# Minibinder edits against an Acidobacteriota arginine repressor

Target, an arginine repressor from Acidobacteriota (possibly a single domain): MEPGKKAIDQAILRITSQTAIPDQATLLSLLAQEGFSLTQGTLSRRLAKLSIRKRQGRYQRIATGTQAPPPYALVPASPGLVVLQTGQGMAQSLVQRLDRRALPGVAGLVAGDDTVLVALQRGTRVEEVQAGLSLILGPPQERV

Starting binder, 80 residues: DYEIEDDLFNARKIASVAARLLARAAKGEKAKEMKAEVDAIFRKYDSPYFTWDEMLELMKALAEILRKYGHSFYFRVREN

Structure prediction before any mutation:
């Protein structure tokens, strides 16, 4: 799938970074000039996925703090202690998102490179915090 | 394990988690130094179990090791 979504997304990123794009019709026209034919619905979906929104009259990528959280696996270690496993270098993104929200039942967080250690408050069960974790970070992957 | 006391944590399970936390935090000789510091922490506790407060102090010590070896870390403790 060589000219597929990857090529289209790269063109969108390049064009919006180089040119002040005031509306989606203009972006569609520029994409068509490069050989990419999209419906407006498809373009809208790609812009949302790329975190590109209209600000100050032009489409631009929003700061990394609005990007989707990295995928992670949840591994219970013992009562009151949960391990989150993610990709290399991604643990800080997870822990920063958790810290921005006062997640009930969490007593402490430590992040390494690809692992976050979550200490629960006294008497808190993992099940009691799983919904909050999923709300903040998205559902965990099944792979452990 | 869990039936012994409400706030007791199995030290060997915690050591396994700590080892996993630190496994890719450093490379080469720095990884060996970091592991030695972690092992020393667990020897100082010298108990088959941690209390909840000891577990939190362990997390603080692990966070300081990560910071010493140049990794970003985050630590927050909340009391209720």

The site is a largely nonpolar face of the target's strands, including L81, V83, V110 and L117, with loops at its edges. The starting binder covers it with helices 1 and 3, while binder D7 and D53 form salt bridges with target R122.

All structures and outcomes here are computed predictions, with no binding measurements behind them. Each mutant is built on the best design so far, called the template, and compared with it.

## 1. W52V + Y74S

With W52V + Y74S, the binder is expected to bind less tightly, and the template stays. In the template, W52 of helix 3 rests on target L120, Q121 and R122, while Y74 of strand 3 grazes target L109 to A111. The mutant has no reliable pose. Losing aromatic surface at either position could be responsible.

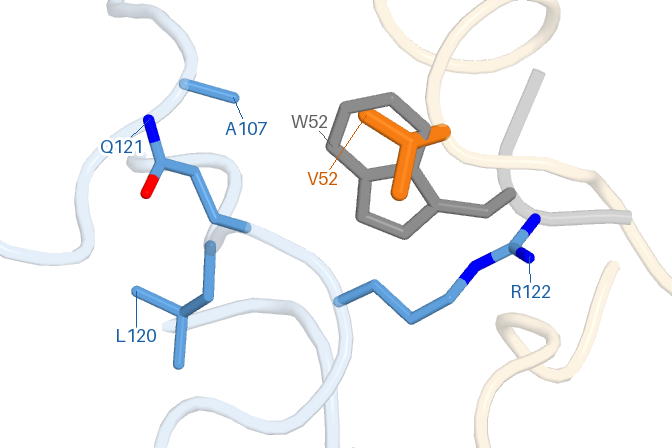
W52V near target A107, L120, Q121 and R122, with the old side chain gray, the new one orange and target residues blue. Here and below, any dashes link polar atoms that lie close in one sampled model; the description keeps to bonds found in a majority of the models.

## 2. F9L + R20L

Here F9L + R20L is examined. Predicted binding is diminished, and both edits are dropped. Binder F9, in strand 1, lies against target G80, and R20, in helix 1, brushes target Q85 and T115. Leucine offers neither a flat ring nor a polar tip, but the mutant's placement is too uncertain to show which loss matters.

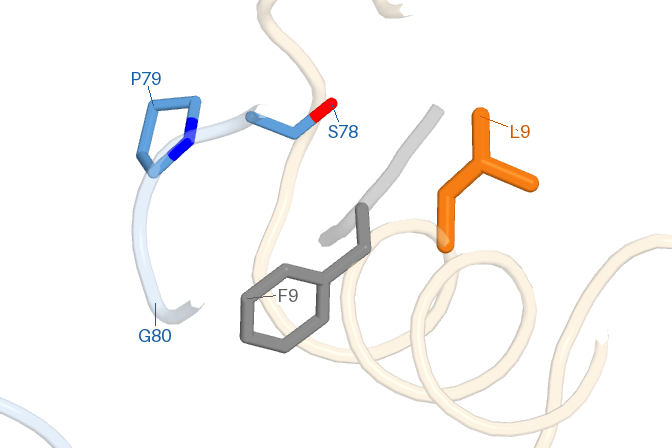
F9L beside target S78, P79 and G80.

## 3. D1N + V17L + S72P

Predicted affinity for D1N + V17L + S72P improves on the template, and this mutant replaces it. In helix 1, V17 touches target V83 and L117; the longer L17 touches A77 and V83. Neither N1 nor P72 holds a steady contact, though S72 skims target Q92 and A111.

Binder R20 now packs against target T115, L21 against target A111, and R24 forms a salt bridge with target D113. Helix 1 may be better seated, but no single edit can be credited.

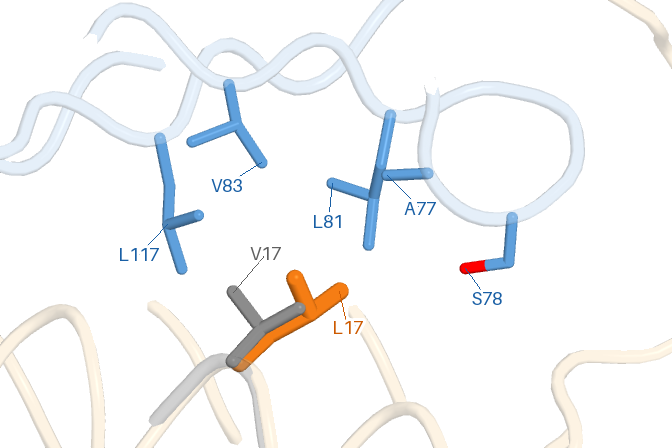
V17L among target A77, L81, V83 and L117, with the old binder overlaid on the new pose.

## 4. E3S + A63L

If E3S + A63L goes ahead, the template is predicted to remain by far the better binder, so it is kept. Binder E3 has no lasting contact, whereas A63 in helix 3 sits against target V110. Leucine may be too bulky for that gap, although the mutant yields no dependable pose to check.

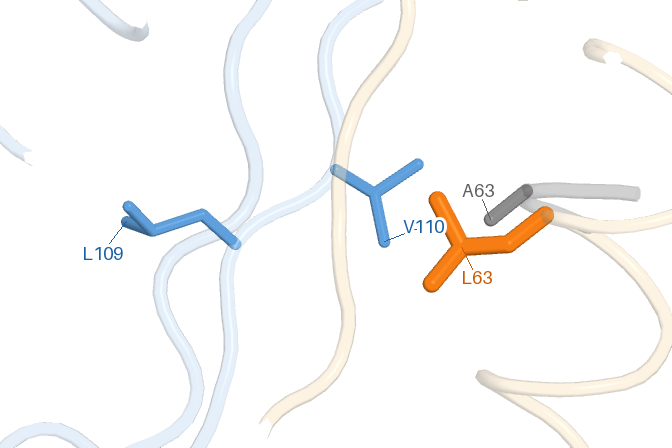
A63L near target L109 and V110, with the mutant overlaid on the earlier pose.

## 5. W52K + F73V

With W52K + F73V, the binder is expected to bind much less tightly, and neither edit is kept. Binder W52 leans on target Q121 and R122, and the loop residue F73 on target V95. The mutant cannot be placed with confidence. Lysine near R122 may be repelled, but its effect cannot be separated from that of F73V.

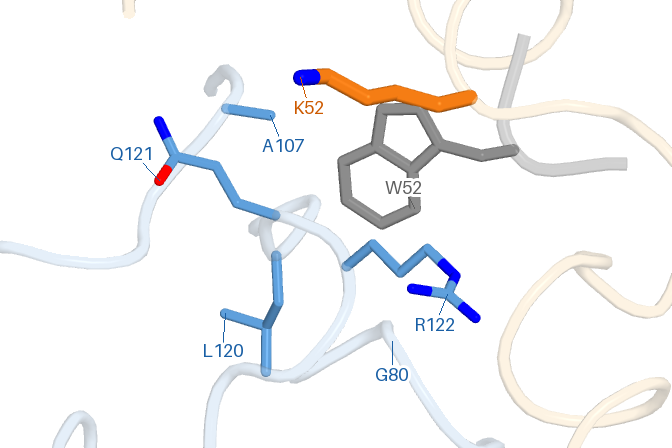
W52K near target L120, Q121 and R122.

## 6. L8V + F73S

Here L8V + F73S is examined. Modelled binding is enhanced, and the mutant becomes the template. Binder position 8, in strand 1, makes no steady contact before or after. Position 73 trades packing on target V95 for a hydrogen bond to the target's A111 backbone, and binder Y74 gains a backbone hydrogen bond with target L109. The small serine plausibly lets strand 3 pair with the target's strand, though L8V may contribute.

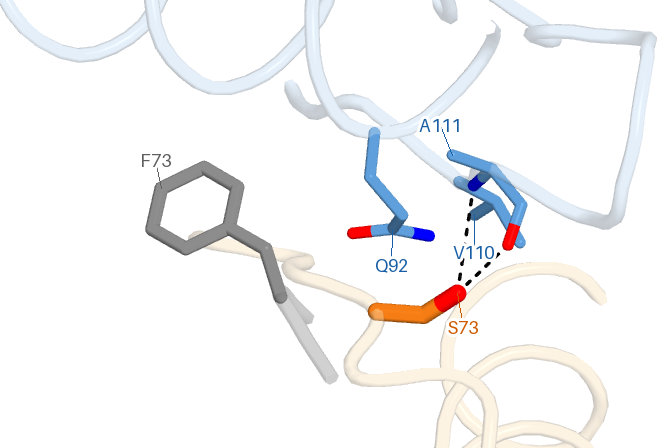
F73S near target Q92, V110 and A111, with the old binder overlaid on the new pose.

## 7. W52I + M59F

Predicted affinity for W52I + M59F rises above the template's, and both helix 3 edits are carried forward. Binder I52 touches only target A107, giving up the tryptophan's contacts with G80, Q121, R122 and the L120 backbone. Binder M59 meets target L81, V110 and L117, whereas F59 spreads over G108, L109, V110, L117 and A119. A ring seems well suited to this nonpolar patch, where glycine leaves room.

Binder L56 gains target G108, and Y74 hydrogen-bonds to target D99 and the A111 backbone. Binder R24, A63 and P72 lose contacts with target Q88, V110 and Q92, respectively.

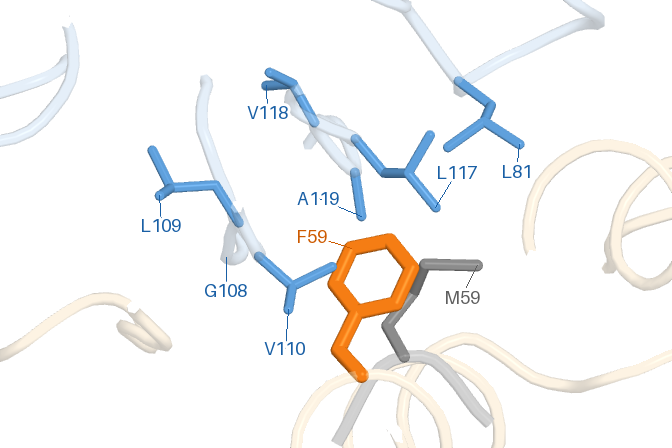
M59F over target G108, L109, V110, L117 and A119.

## 8. L56I + F59M

If L56I + F59M goes ahead, the template is expected to be the better binder, so it stands. Binder I56 keeps target A107 but loses G108. Binder M59 also loses target G108, while reaching V118. Uncovering the glycine may explain the decline, with either edit to blame.

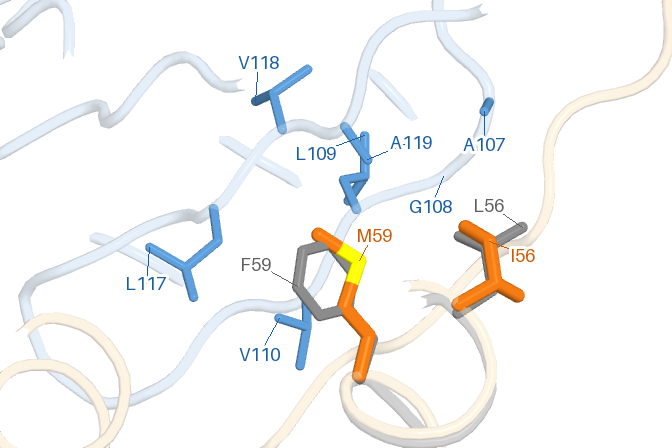
L56I + F59M against target A107 to V110 and L117 to A119.

## 9. K13N + L56K

With K13N + L56K, the binder is expected to bind far more weakly, and the template is unchanged. In helix 1, K13 only grazes target A77 and S78, while N13 packs on S78. Binder K56 retains target A107 but not G108, and binder R76 loses target L109. New packing by binder I4 and F9 does not compensate. A charge on the nonpolar patch is a plausible cause, though L56K is not tested alone.

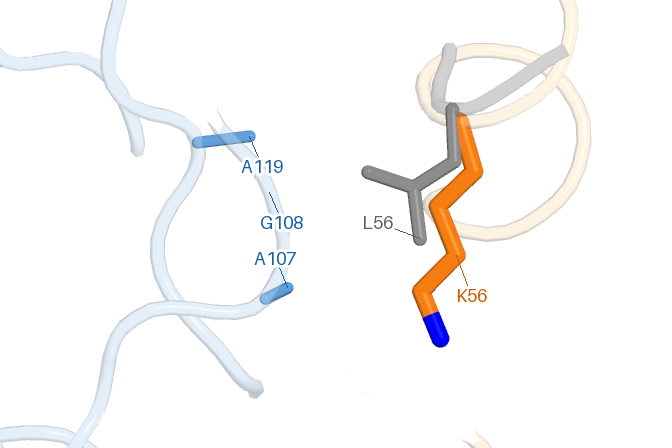
L56K near target A107, G108 and A119.

## 10. M55Y + Y74L

Here M55Y + Y74L is examined. Predicted binding is greatly diminished, and the mutant is set aside. Binder M55, in helix 3, touches target L81. Binder Y74 lies against target V95, D99 and L109, hydrogen-bonding to D99 and, through its backbone, to A111. Leucine lacks the hydroxyl for D99, and tyrosine may crowd position 55, but no trustworthy pose emerges to confirm either idea.

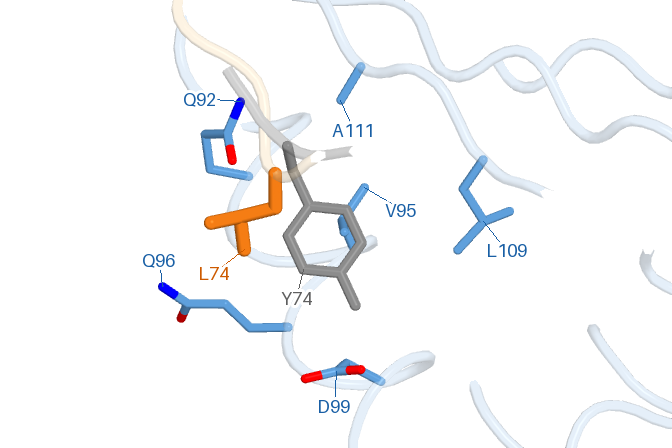
Y74L near target V95, D99, L109 and A111.

## 11. F59Y

Predicted affinity for F59Y falls far below that of the template, which stays. The only addition is a hydroxyl on the ring covering target G108 to V110, L117 and A119, yet the mutant has no convincing pose. The patch probably offers that hydroxyl too little space or no hydrogen-bond partner.

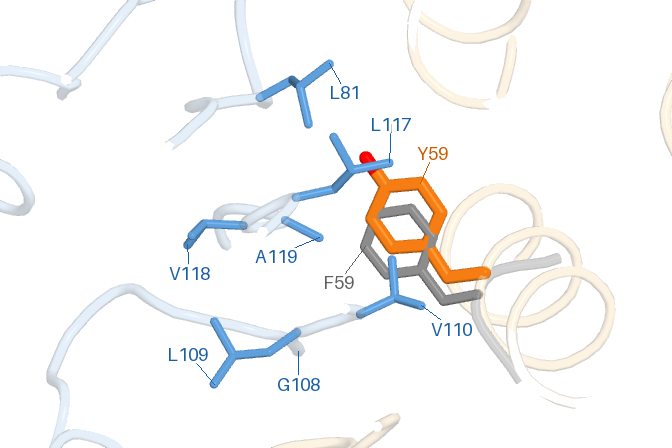
F59Y among target L81, G108, V110, L117 and A119.

## 12. L17R

If L17R goes ahead, the template is predicted to bind better, so leucine is retained. Binder L17 packs against target A77, V83 and L117; R17 instead hydrogen-bonds to the backbone of target P76, and the pose shifts. Binder R76 and R78 gain salt bridges with target D99, while binder Y74 stops packing on it. The new polar contacts apparently cannot repay the lost nonpolar packing.

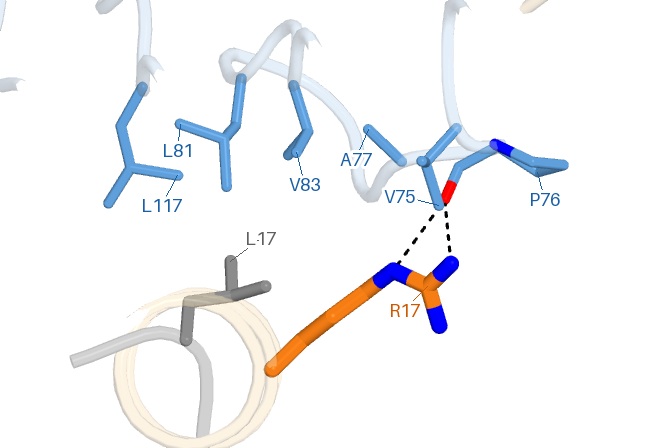
L17R near target P76, A77, V83 and L117.

## 13. R24E + F59Y

With R24E + F59Y, the binder is expected to bind much less tightly, and both edits are discarded. Binder R24, in helix 1, forms a salt bridge with target D114, which glutamate would likely repel. The mutant's pose is unresolved, but F59Y does that alone, so the cost of the charge reversal is unknown.

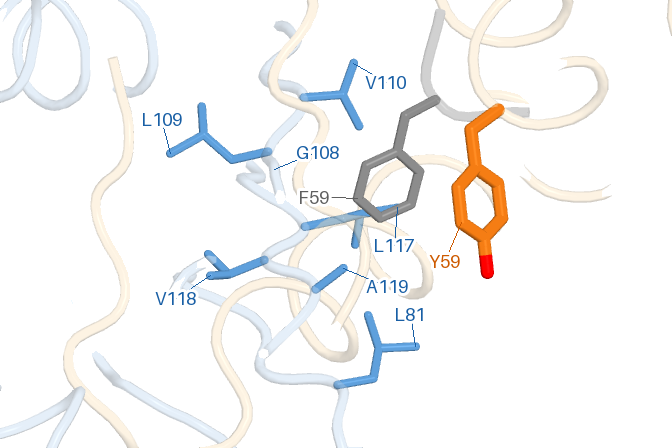
F59Y near target G108, V110 and L117, with the mutant overlaid on the earlier pose.

## 14. R78Y

Here R78Y is examined. Predicted binding is enhanced, making this the new template. In strand 3, R78 touches target A107 and Q121. Y78 keeps the backbone hydrogen bond with A107 and lies across target L103, V106, A107, G108 and L109, a nonpolar stretch that likely suits a ring better than a charge.

Binder R76 exchanges its contacts with target L98, R101 and L103 for a salt bridge with D99. Binder R24 gains target Q88 and a salt bridge with D113.

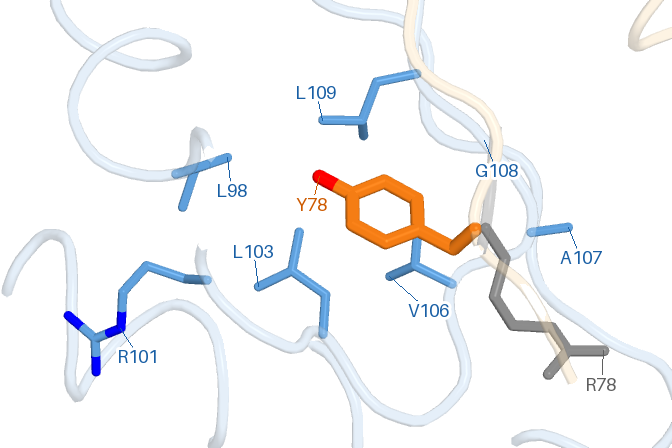
R78Y beside target L103, V106, A107, G108 and L109.

## 15. D7Y + F59L

Predicted affinity for D7Y + F59L declines from the template's, and neither edit is kept. The binder's loop residue D7 has a salt bridge with target R122; Y7 replaces it with packing on G80 and L120 to R122, plus a hydrogen bond to the G80 backbone. Binder L59 holds target L109, V110 and L117 but misses G108 and A119. Either the lost charge pair or the thinner coverage could be responsible.

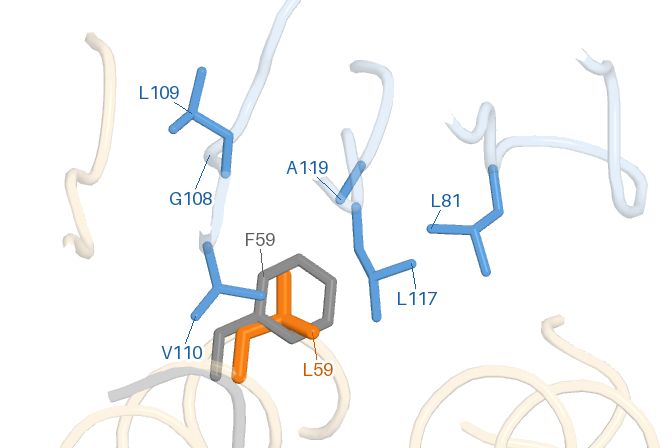
F59L over target G108, L109, V110, L117 and A119.

## 16. F9A

If F9A goes ahead, the template is expected to remain the stronger binder, so F9 stays. Its ring covers target G80 and L81, while alanine makes no lasting contact. Binder I52 moves from target A107 to Q121 and R122, and binder L17 and R20 lose target A77 and T115, respectively. The ring appears to steady this edge of the interface.

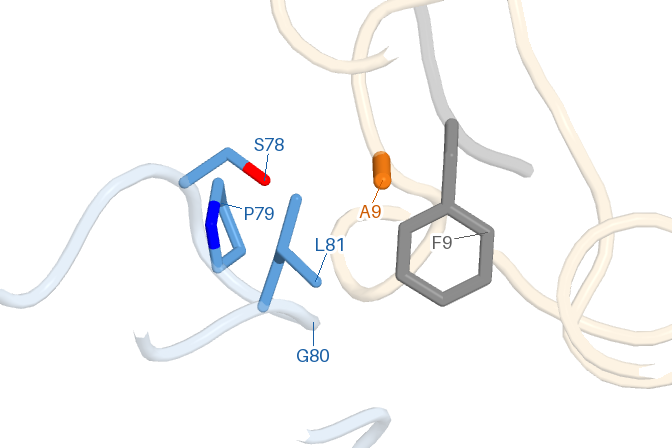
F9A beside target P79, G80 and L81.

## 17. L56Q + Y78V

With L56Q + Y78V, the binder is expected to bind about as tightly, and the template is retained. Binder Q56 swaps packing on target A107 and G108 for a hydrogen bond to the A107 backbone. Binder V78 loses target G108 and L109 but keeps L103, V106 and A107, adding a backbone hydrogen bond to Q121. Binder R76 leaves target D99 for the L98 and R101 backbones. New hydrogen bonds may offset the lost packing.

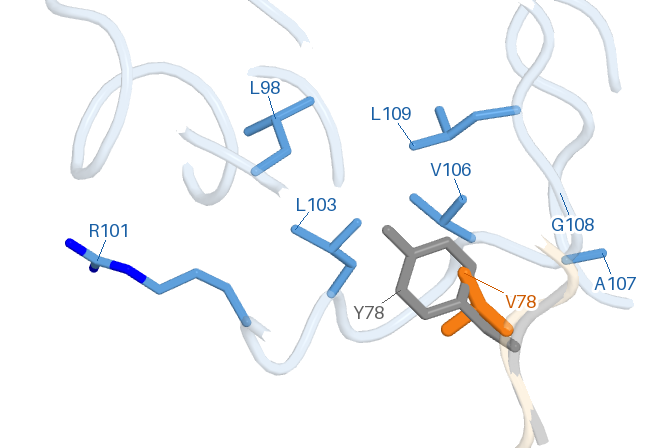
Y78V near target L103, V106, A107 and L109.

## 18. M55A + F75W

Here M55A + F75W is examined. Modelled binding is sharply diminished, and the mutant is dropped. Binder M55 rests on target L81 and A119, whereas A55 has no steady contact. In strand 3, F75 skims target L109 and W75 packs on V110. Binder R20, L21 and R24 lose target T115, A111 and the D113 salt bridge, respectively. A cavity at 55 or extra bulk at 75 may unsettle helix 1.

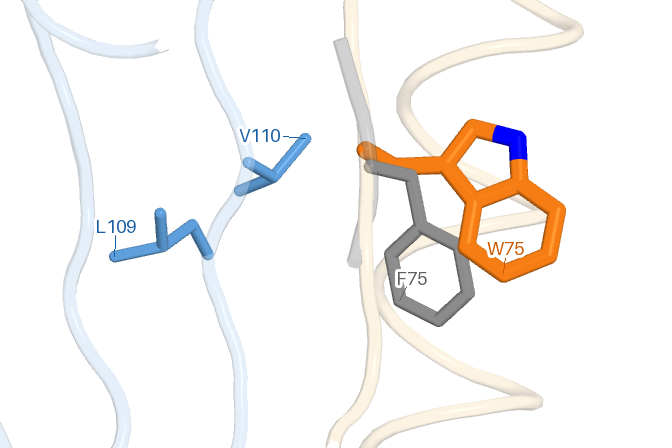
F75W near target L109 and V110.

## 19. Y2F

Predicted affinity for Y2F shows no real departure from the template, which stays. Neither side chain at this binder loop position contacts the target steadily, so the hydroxyl probably matters little. Elsewhere, binder R76 gains a hydrogen bond to the target's D99 backbone.

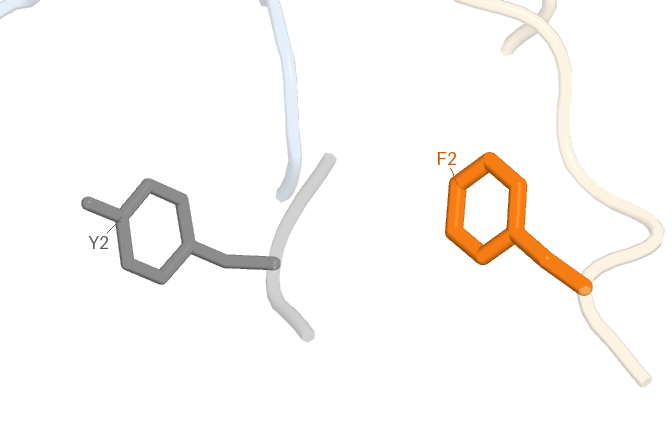
Y2F, with the old binder overlaid on the new pose and no target residue close enough to draw.

## Final design

The best design is mutant 14, carrying D1N + L8V + V17L + W52I + M59F + S72P + F73S + R78Y. It is predicted to bind far better than the starting binder, with a confidently modelled interface.

Final sequence: NYEIEDDVFNARKIASLAARLLARAAKGEKAKEMKAEVDAIFRKYDSPYFTIDEMLELFKALAEILRKYGHPSYFRVYEN

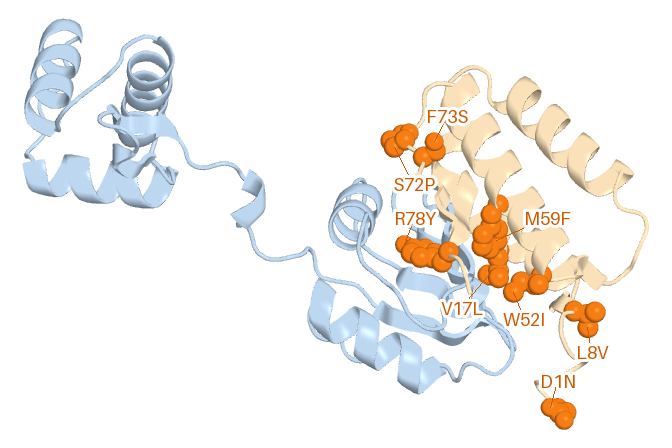
The final complex, with the target pale blue, the binder pale orange and side chains that differ from the start as orange spheres.

## What the target wants

The predictions favor nonpolar cover for the target's strands. Binder F59 spans target G108 to V110, L117 and A119, supported by I52, M55 and L56. Helix 1 adds L17 and L21, and F9 covers target G80 and L81.

They also favor backbone pairing of binder Y74, R76 and Y78 with target A111, L109 and A107, with a small serine nearby at 73. Tyrosine beats arginine at 78, although valine matches it when accompanied by L56Q. Around the rim, the favored design pairs binder D7 with target R122, binder R24 with target D113 and D114, and binder Y74 and R76 with target D99.

The clearest things to avoid, each predicted from a single edit, are a hydroxyl on the ring at 59, arginine at 17 and alanine at 9. Combined edits suggest more tentatively avoiding lysine at 52 or 56, extra bulk at 63, and replacement of M55 or Y74.